The surface this binder covers is a patchwork of helices, strand edge and a short loop, with hydrophobic side chains lying among charged ones. It belongs to a CMP/dCMP-type deaminase domain-containing protein from green plants, and the binder is a 126-residue nanobody. Every structure and outcome here is computed, and none is measured.

Target sequence: MAWRLAVVGITFFLLAKQLALNFKKKRAESDEDEDVVDYNFLTVAAKEADMAMRKEEGGPFGAVIVRDGEIVAQAHNEVLKQKDPTAHAEIVAIQKACKKLGKIELSDCVIYSSCEPCPMSFAAMYLARLPRLVYGAQAEAAHDLGFDSSHIADAIRGTSQFQKTNCTVKRIVHPEVCKVFWKNRTKVRIY

Starting nanobody: QVQLQESGGGLVQAGGSLRLSCAASERTFRFLIMGWFRQGPGKEREFAAAIRWRDGSTYYADSVKGRFTISRDNDKNTVYLQMNSLKPDDTAVYYCAAGPVVRGETTFSESQAFYWGQGTQVTVSS

Predicted structure:
Amino acid sequence: MAWRLAVVGITFFLLAKQLALNFKKKRAESDEDEDVVDYNFLTVAAKEADMAMRKEEGGPFGAVIVRDGEIVAQAHNEVLKQKDPTAHAEIVAIQKACKKLGKIELSDCVIYSSCEPCPMSFAAMYLARLPRLVYGAQAEAAHDLGFDSSHIADAIRGTSQFQKTNCTVKRIVHPEVCKVFWKNRTKVRIY
Amino acid sequence: QVQLQESGGGLVQAGGSLRLSCAASERTFRFLIMGWFRQGPGKEREFAAAIRWRDGSTYYADSVKGRFTISRDNDKNTVYLQMNSLKPDDTAVYYCAAGPVVRGETTFSESQAFYWGQGTQVTVSS
Repeated sequence: MAWRLAVVGITFFLLAKQLALNFKKKRAESDEDEDVVDYNFLTVAAKEADMAMRKEEGGPFGAVIVRDGEIVAQAHNEVLKQKDPTAHAEIVAIQKACKKLGKIELSDCVIYSSCEPCPMSFAAMYLARLPRLVYGAQAEAAHDLGFDSSHIADAIRGTSQFQKTNCTVKRIVHPEVCKVFWKNRTKVRIY
Repeated sequence: QVQLQESGGGLVQAGGSLRLSCAASERTFRFLIMGWFRQGPGKEREFAAAIRWRDGSTYYADSVKGRFTISRDNDKNTVYLQMNSLKPDDTAVYYCAAGPVVRGETTFSESQAFYWGQGTQVTVSS
């Protein structure tokens, strides 16, 4: 019965095609919902950035750390409040989240930054094992306000053509420093 | 962009009931807390009731506990406030709001809401 086998084959093909179309539709809807969720948490970061300016605590930068859809920490730039040039929104948020969770890793969290993080803040995210960053404004918006950090790595090595640091850098080979590492090599808690 | 639209307000006699609805224009509910704030004549806006969308946990102001019930319909993106045993003191503009769920907090903070409805008037006559 060759025509019955052909009908079964056509029916299976049509069913498989419909299942693939349904999967593609559900995936597209899930992506749109995630975009809205990310937008909502960026709105929280934007409100924090605004609060930094209103309270005169730092530059207009905010950050939010979220775990399983819930805010663990929200922060803004506190450079002026703390008298601490490293108190960027992302740094403060990481510190708050780690303290609240009693952990030094945030591998199950997402960070939302109102603006593209500077190299220091990105390094902090890397060390905290944050697997996902969502940001709003590009670094150029911060550069236009006078917050330009684009040349930091080149400045350390003395290779920047546009900006040299006023910080001189010197390495000394120091046996007692090396001994500290060797003495403790089996005791170090890796993080 | 999410918009919240209240409906169901109106005039009711003391001891009566009303049901308020708040429809969300988009599916943004997965990580939200949603609820109702109210502002009586000459008073500051105050929290009334909230529901966490994800798990359906409910929270009430002491002044409405036992009389108000908040619920949700996931398919309609709608939150309901069933208001029973209404008192003249319940007269207010009722605002629907939505905001983030904050870990470790059991209430809905007005300052953290990022979506607001336009408000619906509820008037309870003696």

Residues are numbered sequentially along each chain, not by an antibody scheme. Each round makes swaps in the binder and compares the result with the baseline, the best design so far.

In CDR1, Arg27 forms a salt bridge with the target's Glu29. Is Arg27→Lys predicted to help or hurt? It hurts, and the baseline stands. The variant cannot be placed reliably on the target, so there are no new contacts to explain why a swap that keeps the charge fares worse.

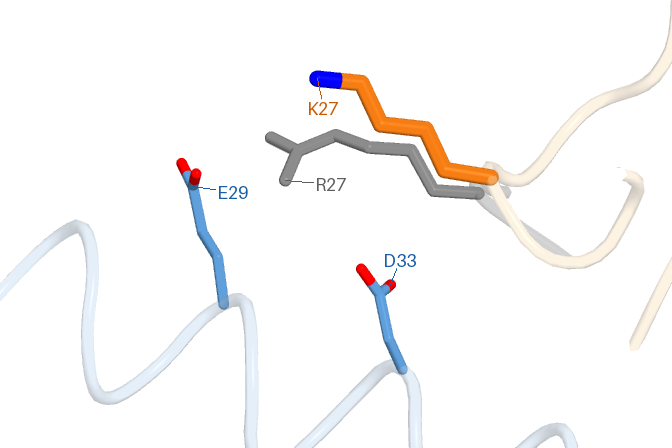
Arg27→Lys near the target's Glu29 and Asp33, with the old side chain gray, the new one orange and target residues blue. Dashes in these pictures mark polar contacts in a single prediction; some don't hold up in repeat predictions, and the text doesn't count them.

Phe114 in CDR3 rests on the target's helix at Asn40, Thr43 and Val44. Is the Phe114→Leu variant predicted to bind worse than the baseline? No, it is better, and it becomes the baseline. Leucine lies against Asn40, Val44 and Lys47, while the binder's Pro100 gains contact with the target's Phe41. A smaller, still hydrophobic side chain may let the loop settle more comfortably against the helix.

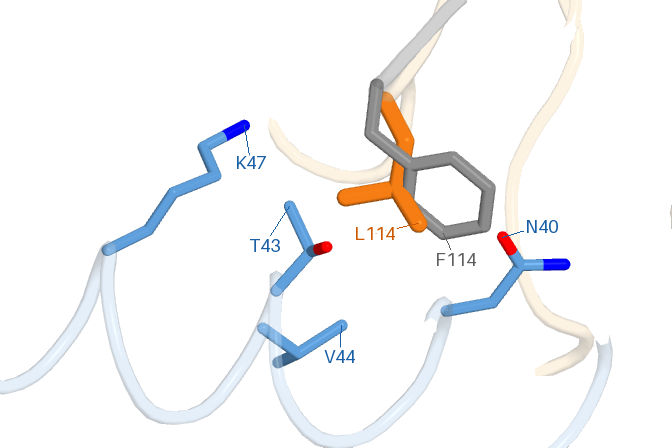
Phe114→Leu beside the target's Asn40, Thr43, Val44 and Lys47.

Phe31 in CDR1 sits against the target's Val37 and Gly69, and Pro100 in CDR3 against its Phe41 and Ile71. Suppose someone swaps in Phe31→Met + Pro100→Ser: is that a predicted upgrade? No, a downgrade, and neither swap is kept. No trustworthy binding arrangement emerges. Both swaps replace a rigid ring on a largely nonpolar patch with something more flexible, but their effects cannot be separated.

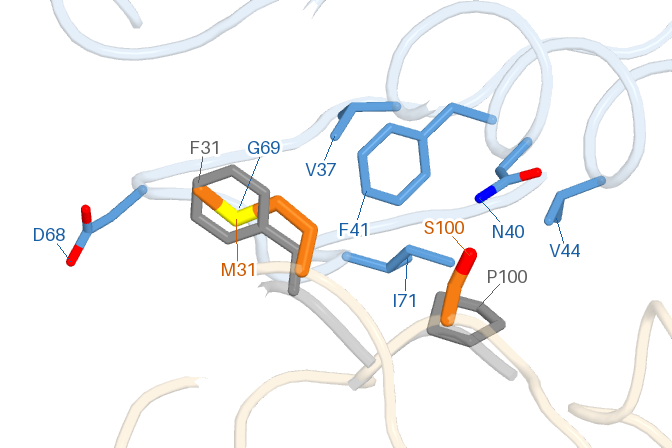
Phe31→Met + Pro100→Ser, with target residues including Val37, Phe41, Gly69 and Ile71.

Pro100 again starts against the target's Phe41 and Ile71. True or false: the Pro100→Asn variant and the baseline are predicted to bind about equally? False; the variant is far worse, and proline stays. Its position on the target is too uncertain to read contacts from. Proline both restrains the backbone and offers a nonpolar surface, and a polar asparagine probably fails at one or both jobs.

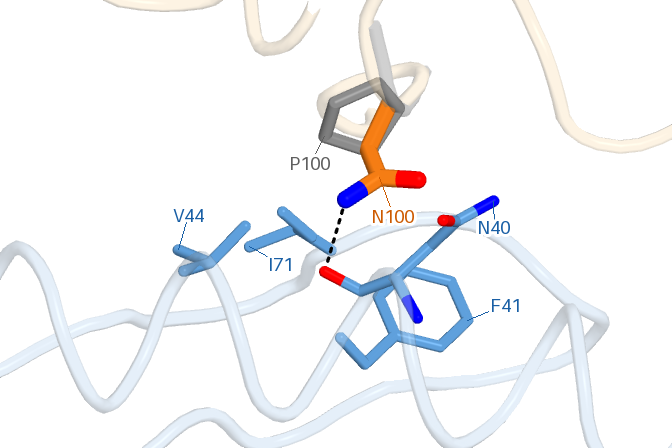
Pro100→Asn near the target's Asn40, Phe41, Val44 and Ile71.

Phe31 contacts the target's Val37 and Gly69. Arg103 in CDR3 makes a salt bridge with the target's Glu70 but lies near its like-charged Arg67, and its backbone hydrogen-bonds to Ile71 and Lys100. Should someone ordering Phe31→Tyr + Arg103→Leu expect better or worse binding? Better; predicted binding improves, and both swaps enter the baseline.

Tyr31 keeps the old ring's contacts. Leu103 preserves the backbone bonds and nestles against Glu70, Val72 and Lys100. Elsewhere, the binder's Thr28 lets go of Val36, and Pro100 of Phe41. Relief from repulsion by Arg67 may outweigh the lost salt bridge, but the gain could also come from the tyrosine.

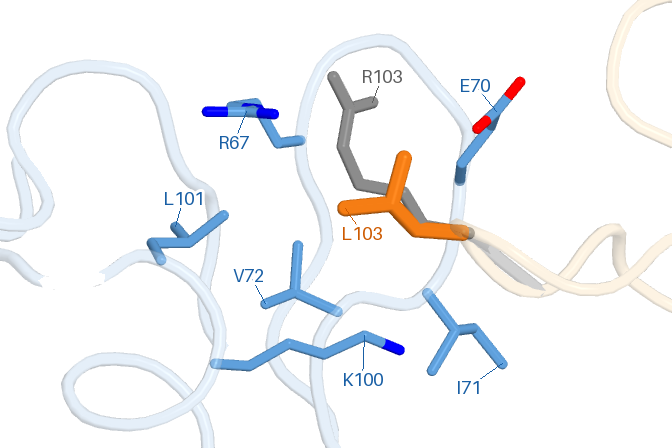
Arg103→Leu among the target's Arg67, Glu70, Ile71, Val72 and Lys100.

Arg30 in CDR1 only grazes the target's Glu34. Is Arg30→Lys predicted to help or hurt? Neither, so the baseline is unchanged. Lysine finds no lasting partner on the target, and the arginine seems to have had little to lose.

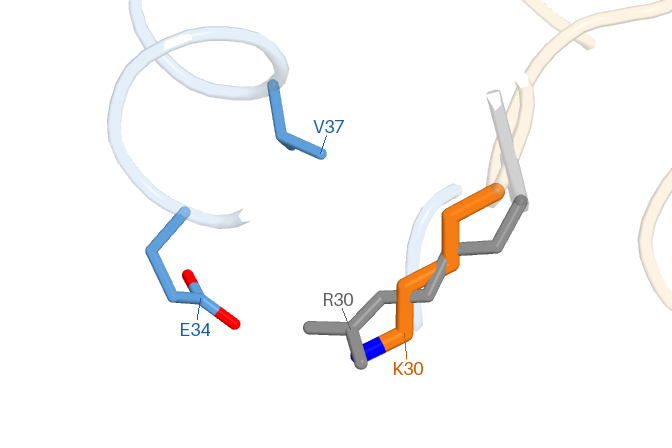
Arg30→Lys near the target's Glu34 and Val37.

Arg54 in CDR2 holds the target's Asp68 through a salt bridge and a hydrogen bond to its backbone, while Leu114 now rests on Asn40, Thr43 and Val44. Is Arg54→His + Leu114→Tyr predicted to bind worse than the baseline? Yes, far worse, and both swaps are dropped.

His54 loses Asp68 and just brushes Glu70. Tyr114 contacts Val44 and Lys47, and the backbone of the binder's Ala113 loses its hydrogen bond to Lys47. A new salt bridge from Arg27 to the target's Asp33 does not compensate. Histidine is shorter than arginine and mostly uncharged, and tyrosine restores a bulky ring at 114, so either could be responsible.

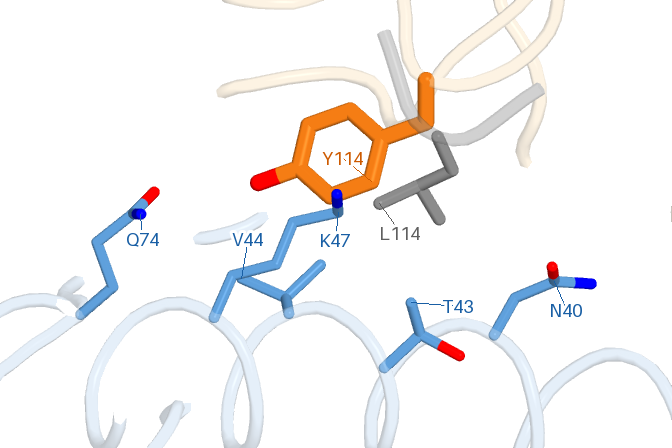
Leu114→Tyr beside the target's Asn40, Thr43, Val44 and Lys47.

Pro100 lies against the target's Val44 and Ile71, and Leu114 against Asn40, Thr43 and Val44. Would Pro100→Val + Leu114→Gln be an upgrade in predicted binding? No, a large downgrade, and the baseline stands.

Val100 reaches Phe41, Val44 and Ile71. Gln114 touches Asn40 and hydrogen-bonds to its backbone, but leaves Thr43 and Val44. The binder's Val102 gains Ile71, while Leu103 loses Val72. Losing proline's rigidity or leucine's hydrophobic cover could account for the drop; the added contacts do not rescue the design.

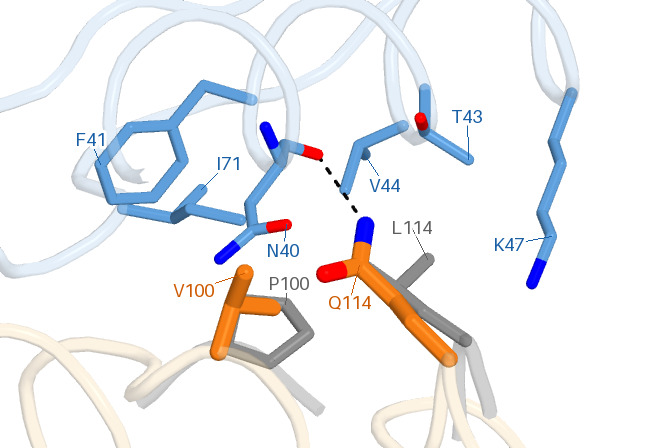
Pro100→Val + Leu114→Gln, with the target's Asn40, Phe41, Thr43, Val44 and Ile71.

The side chain of Leu103 meets the target's Glu70, Val72 and Lys100, and its backbone bonds to Ile71 and Lys100. True or false: Leu103→Gln is predicted to bind about as well as the baseline? True, and leucine is retained. Glutamine gives up the side-chain packing but keeps the backbone bonds, and Pro100 regains the target's Phe41. This suggests that the backbone matters more at 103 than a hydrophobic side chain does.

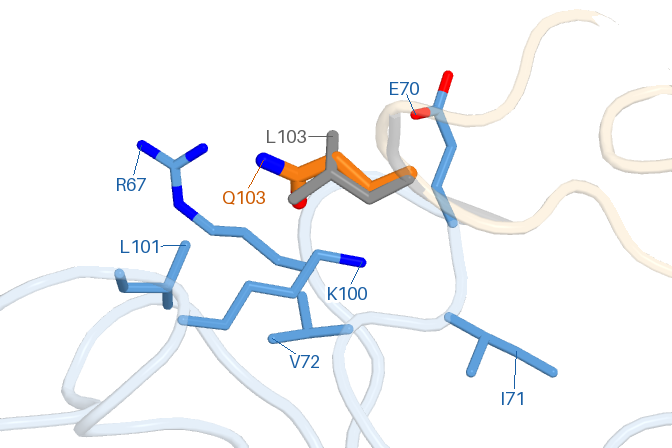
Leu103→Gln among the target's Arg67, Glu70, Ile71, Val72 and Lys100.

Gly99 in CDR3 has no consistent contact with the target. If we order Gly99→Leu, should we expect better or worse binding? Better by prediction, and it becomes the baseline.

Leu99 has no consistent target contact either. The changes appear elsewhere: the binder's Arg27 bridges to Asp33, Thr28 returns to Val36 and Val102 meets Ile71, while Leu114 loses Val44. The effect is presumably indirect. Replacing a flexible glycine may steady CDR3 or fill space within the binder, though the contacts cannot establish this.

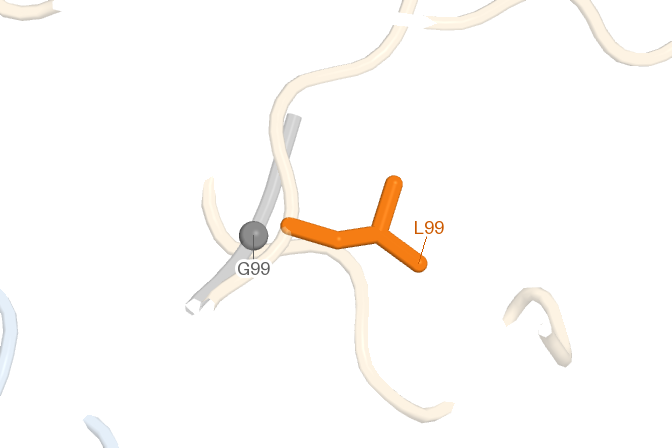
Gly99→Leu, with no target residue close enough to be drawn.

In this baseline, Arg27 pairs with the target's Asp33. Is Arg27→Lys predicted to help or hurt now? Neither, and arginine stays. Lysine makes no stable target contact, so the salt bridge appears dispensable. The same swap hurt the starting design, perhaps because a weaker predicted interface is more easily unsettled.

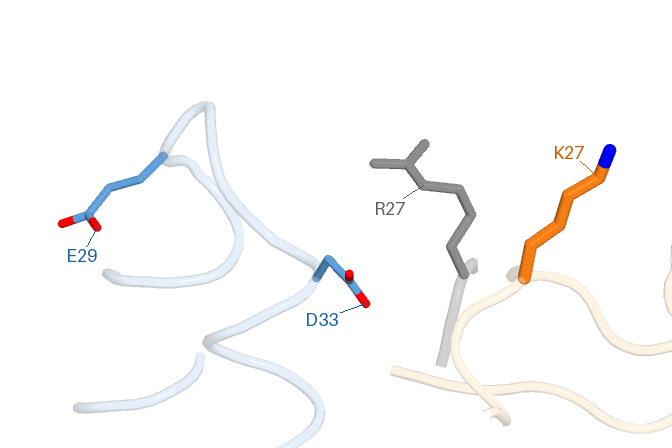
Arg27→Lys near the target's Glu29 and Asp33.

Arg27 bridges to the target's Asp33, and Leu103 lies against Glu70, Val72 and Lys100, with backbone bonds to Ile71 and Lys100. Is Arg27→Ser + Leu103→Asn predicted to bind worse than the baseline? No, it is about equivalent, and neither swap is adopted.

Ser27 has no regular hold on the target. Asn103 hydrogen-bonds to Glu70, touches Val72 and Lys100, and preserves the backbone bonds. The two effects could offset each other, but the single swaps already suggest that both positions are tolerant in the improved designs.

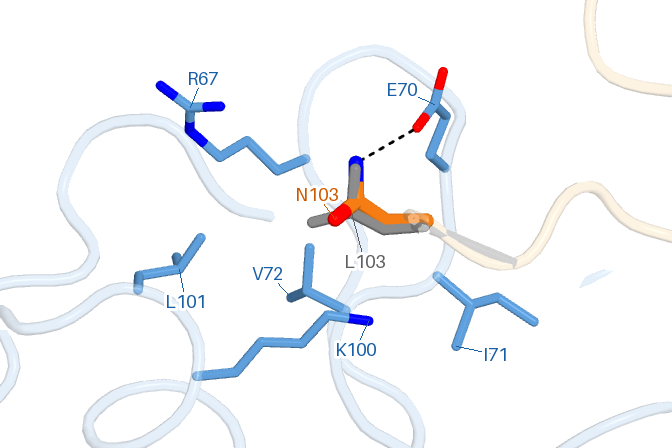
Leu103→Asn among the target's Arg67, Glu70, Ile71, Val72 and Lys100.

Leu32 in CDR1 makes only glancing contact with the target's Asn40. Suppose someone swaps in Leu32→Arg: is that a predicted upgrade? No, a large downgrade, so leucine remains. Arg32 skims Val36 and Asn40, and the bridge from Arg27 to Asp33 disappears. These contacts hardly explain so large a drop. Leucine may support the binder's own loops, in a space that poorly accommodates a long, charged side chain.

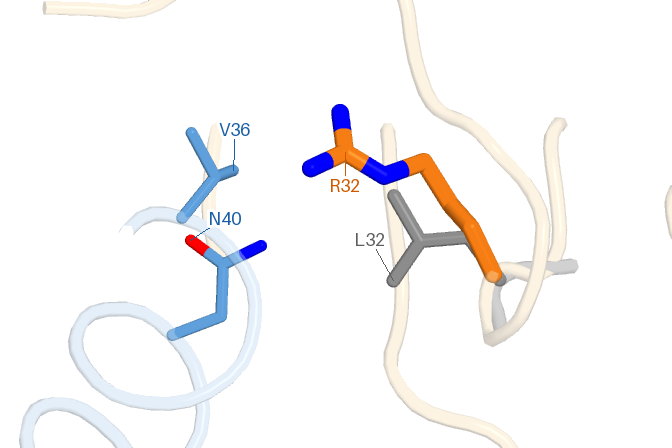
Leu32→Arg near the target's Val36 and Asn40.

Val101 in CDR3 leans on the target's Glu70 and forms a backbone-to-backbone hydrogen bond with Ile71. True or false: Val101→His and the baseline are predicted to bind about equally? False; the variant binds worse and is set aside.

His101 keeps the backbone bond and hydrogen-bonds to Glu70, but the packing there is lost, as are the contacts of Arg27 with Asp33 and Leu103 with Val72. Compact, branched valine favors an extended backbone and probably fits this strand edge better.

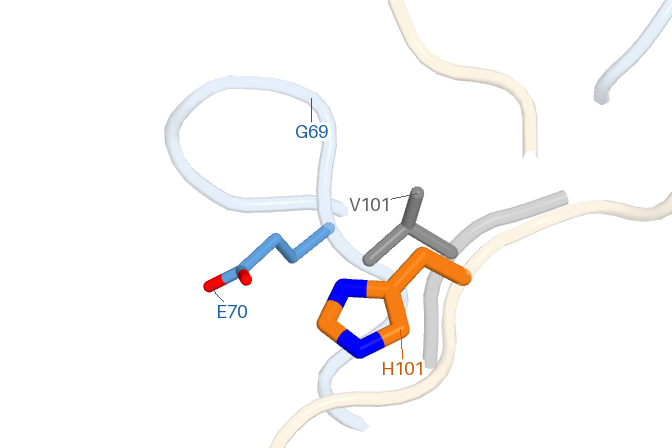
Val101→His beside the target's Gly69 and Glu70.

Leu32 grazes the target's Asn40, while Leu103 contacts Glu70, Val72 and Lys100 and makes its backbone bonds to Ile71 and Lys100. Should someone ordering Leu32→Arg + Leu103→Ile expect better or worse binding? Worse; predicted binding drops sharply, and the baseline holds.

Arg32 still only brushes Asn40. Ile103 retains all of leucine's contacts and adds packing against Ile71, and Arg54 gains a salt bridge with the target's Glu70. Since Leu32→Arg alone causes a large drop, it is the likely cause here too.

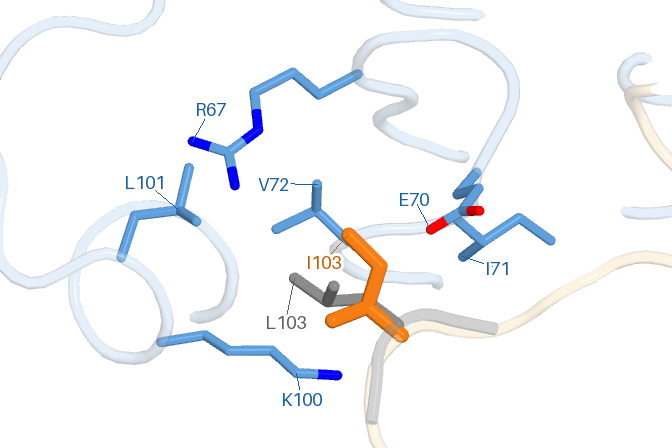
Leu103→Ile among the target's Arg67, Glu70, Ile71, Val72 and Lys100.

The best design overall carries Phe31→Tyr + Gly99→Leu + Arg103→Leu + Phe114→Leu. It is predicted to bind far better than the starting nanobody, with moderate confidence in the modelled interface.

Final nanobody: QVQLQESGGGLVQAGGSLRLSCAASERTFRYLIMGWFRQGPGKEREFAAAIRWRDGSTYYADSVKGRFTISRDNDKNTVYLQMNSLKPDDTAVYYCAALPVVLGETTFSESQALYWGQGTQVTVSS

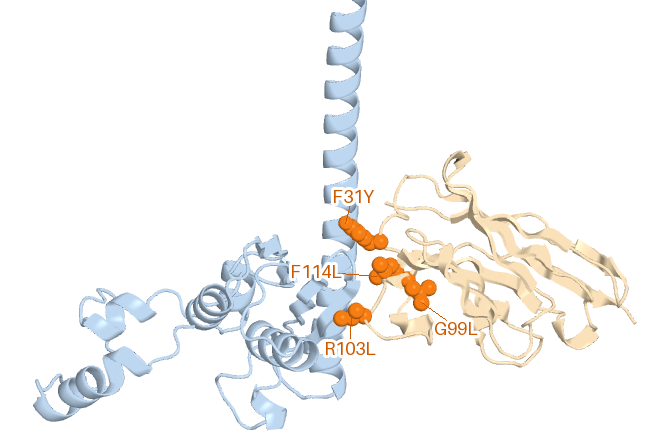
The final complex, with the target pale blue, the binder pale orange and side chains that differ from the start shown as orange spheres.

The predictions favor a CDR3 that runs along the target's strand edge, with the backbones of binder residues 101 and 103 bonded to Ile71. They favor proline at 100 against Val44 and Ile71, compact valine at 101, and leucine over glycine at 99, apparently for support. Position 103 accepts leucine or a neutral polar side chain. On the helix, leucine suits 114 better than phenylalanine, while Tyr115 holds the target's Asn40 and the backbones of Ser111 and Ala113 bond to its Lys47.

Around this core, the favored design has an aromatic ring at 31 over the target's Val37 and Gly69, and Arg52 and Arg54 facing the acidic Glu70 and Asp68. Arginines at 27 and 30 appear replaceable once the rest is improved. The predictions argue against arginine at 32, histidine at 101 and replacing Pro100. Histidine at 54 and tyrosine or glutamine at 114 are also suspect, although each is tested only alongside another swap.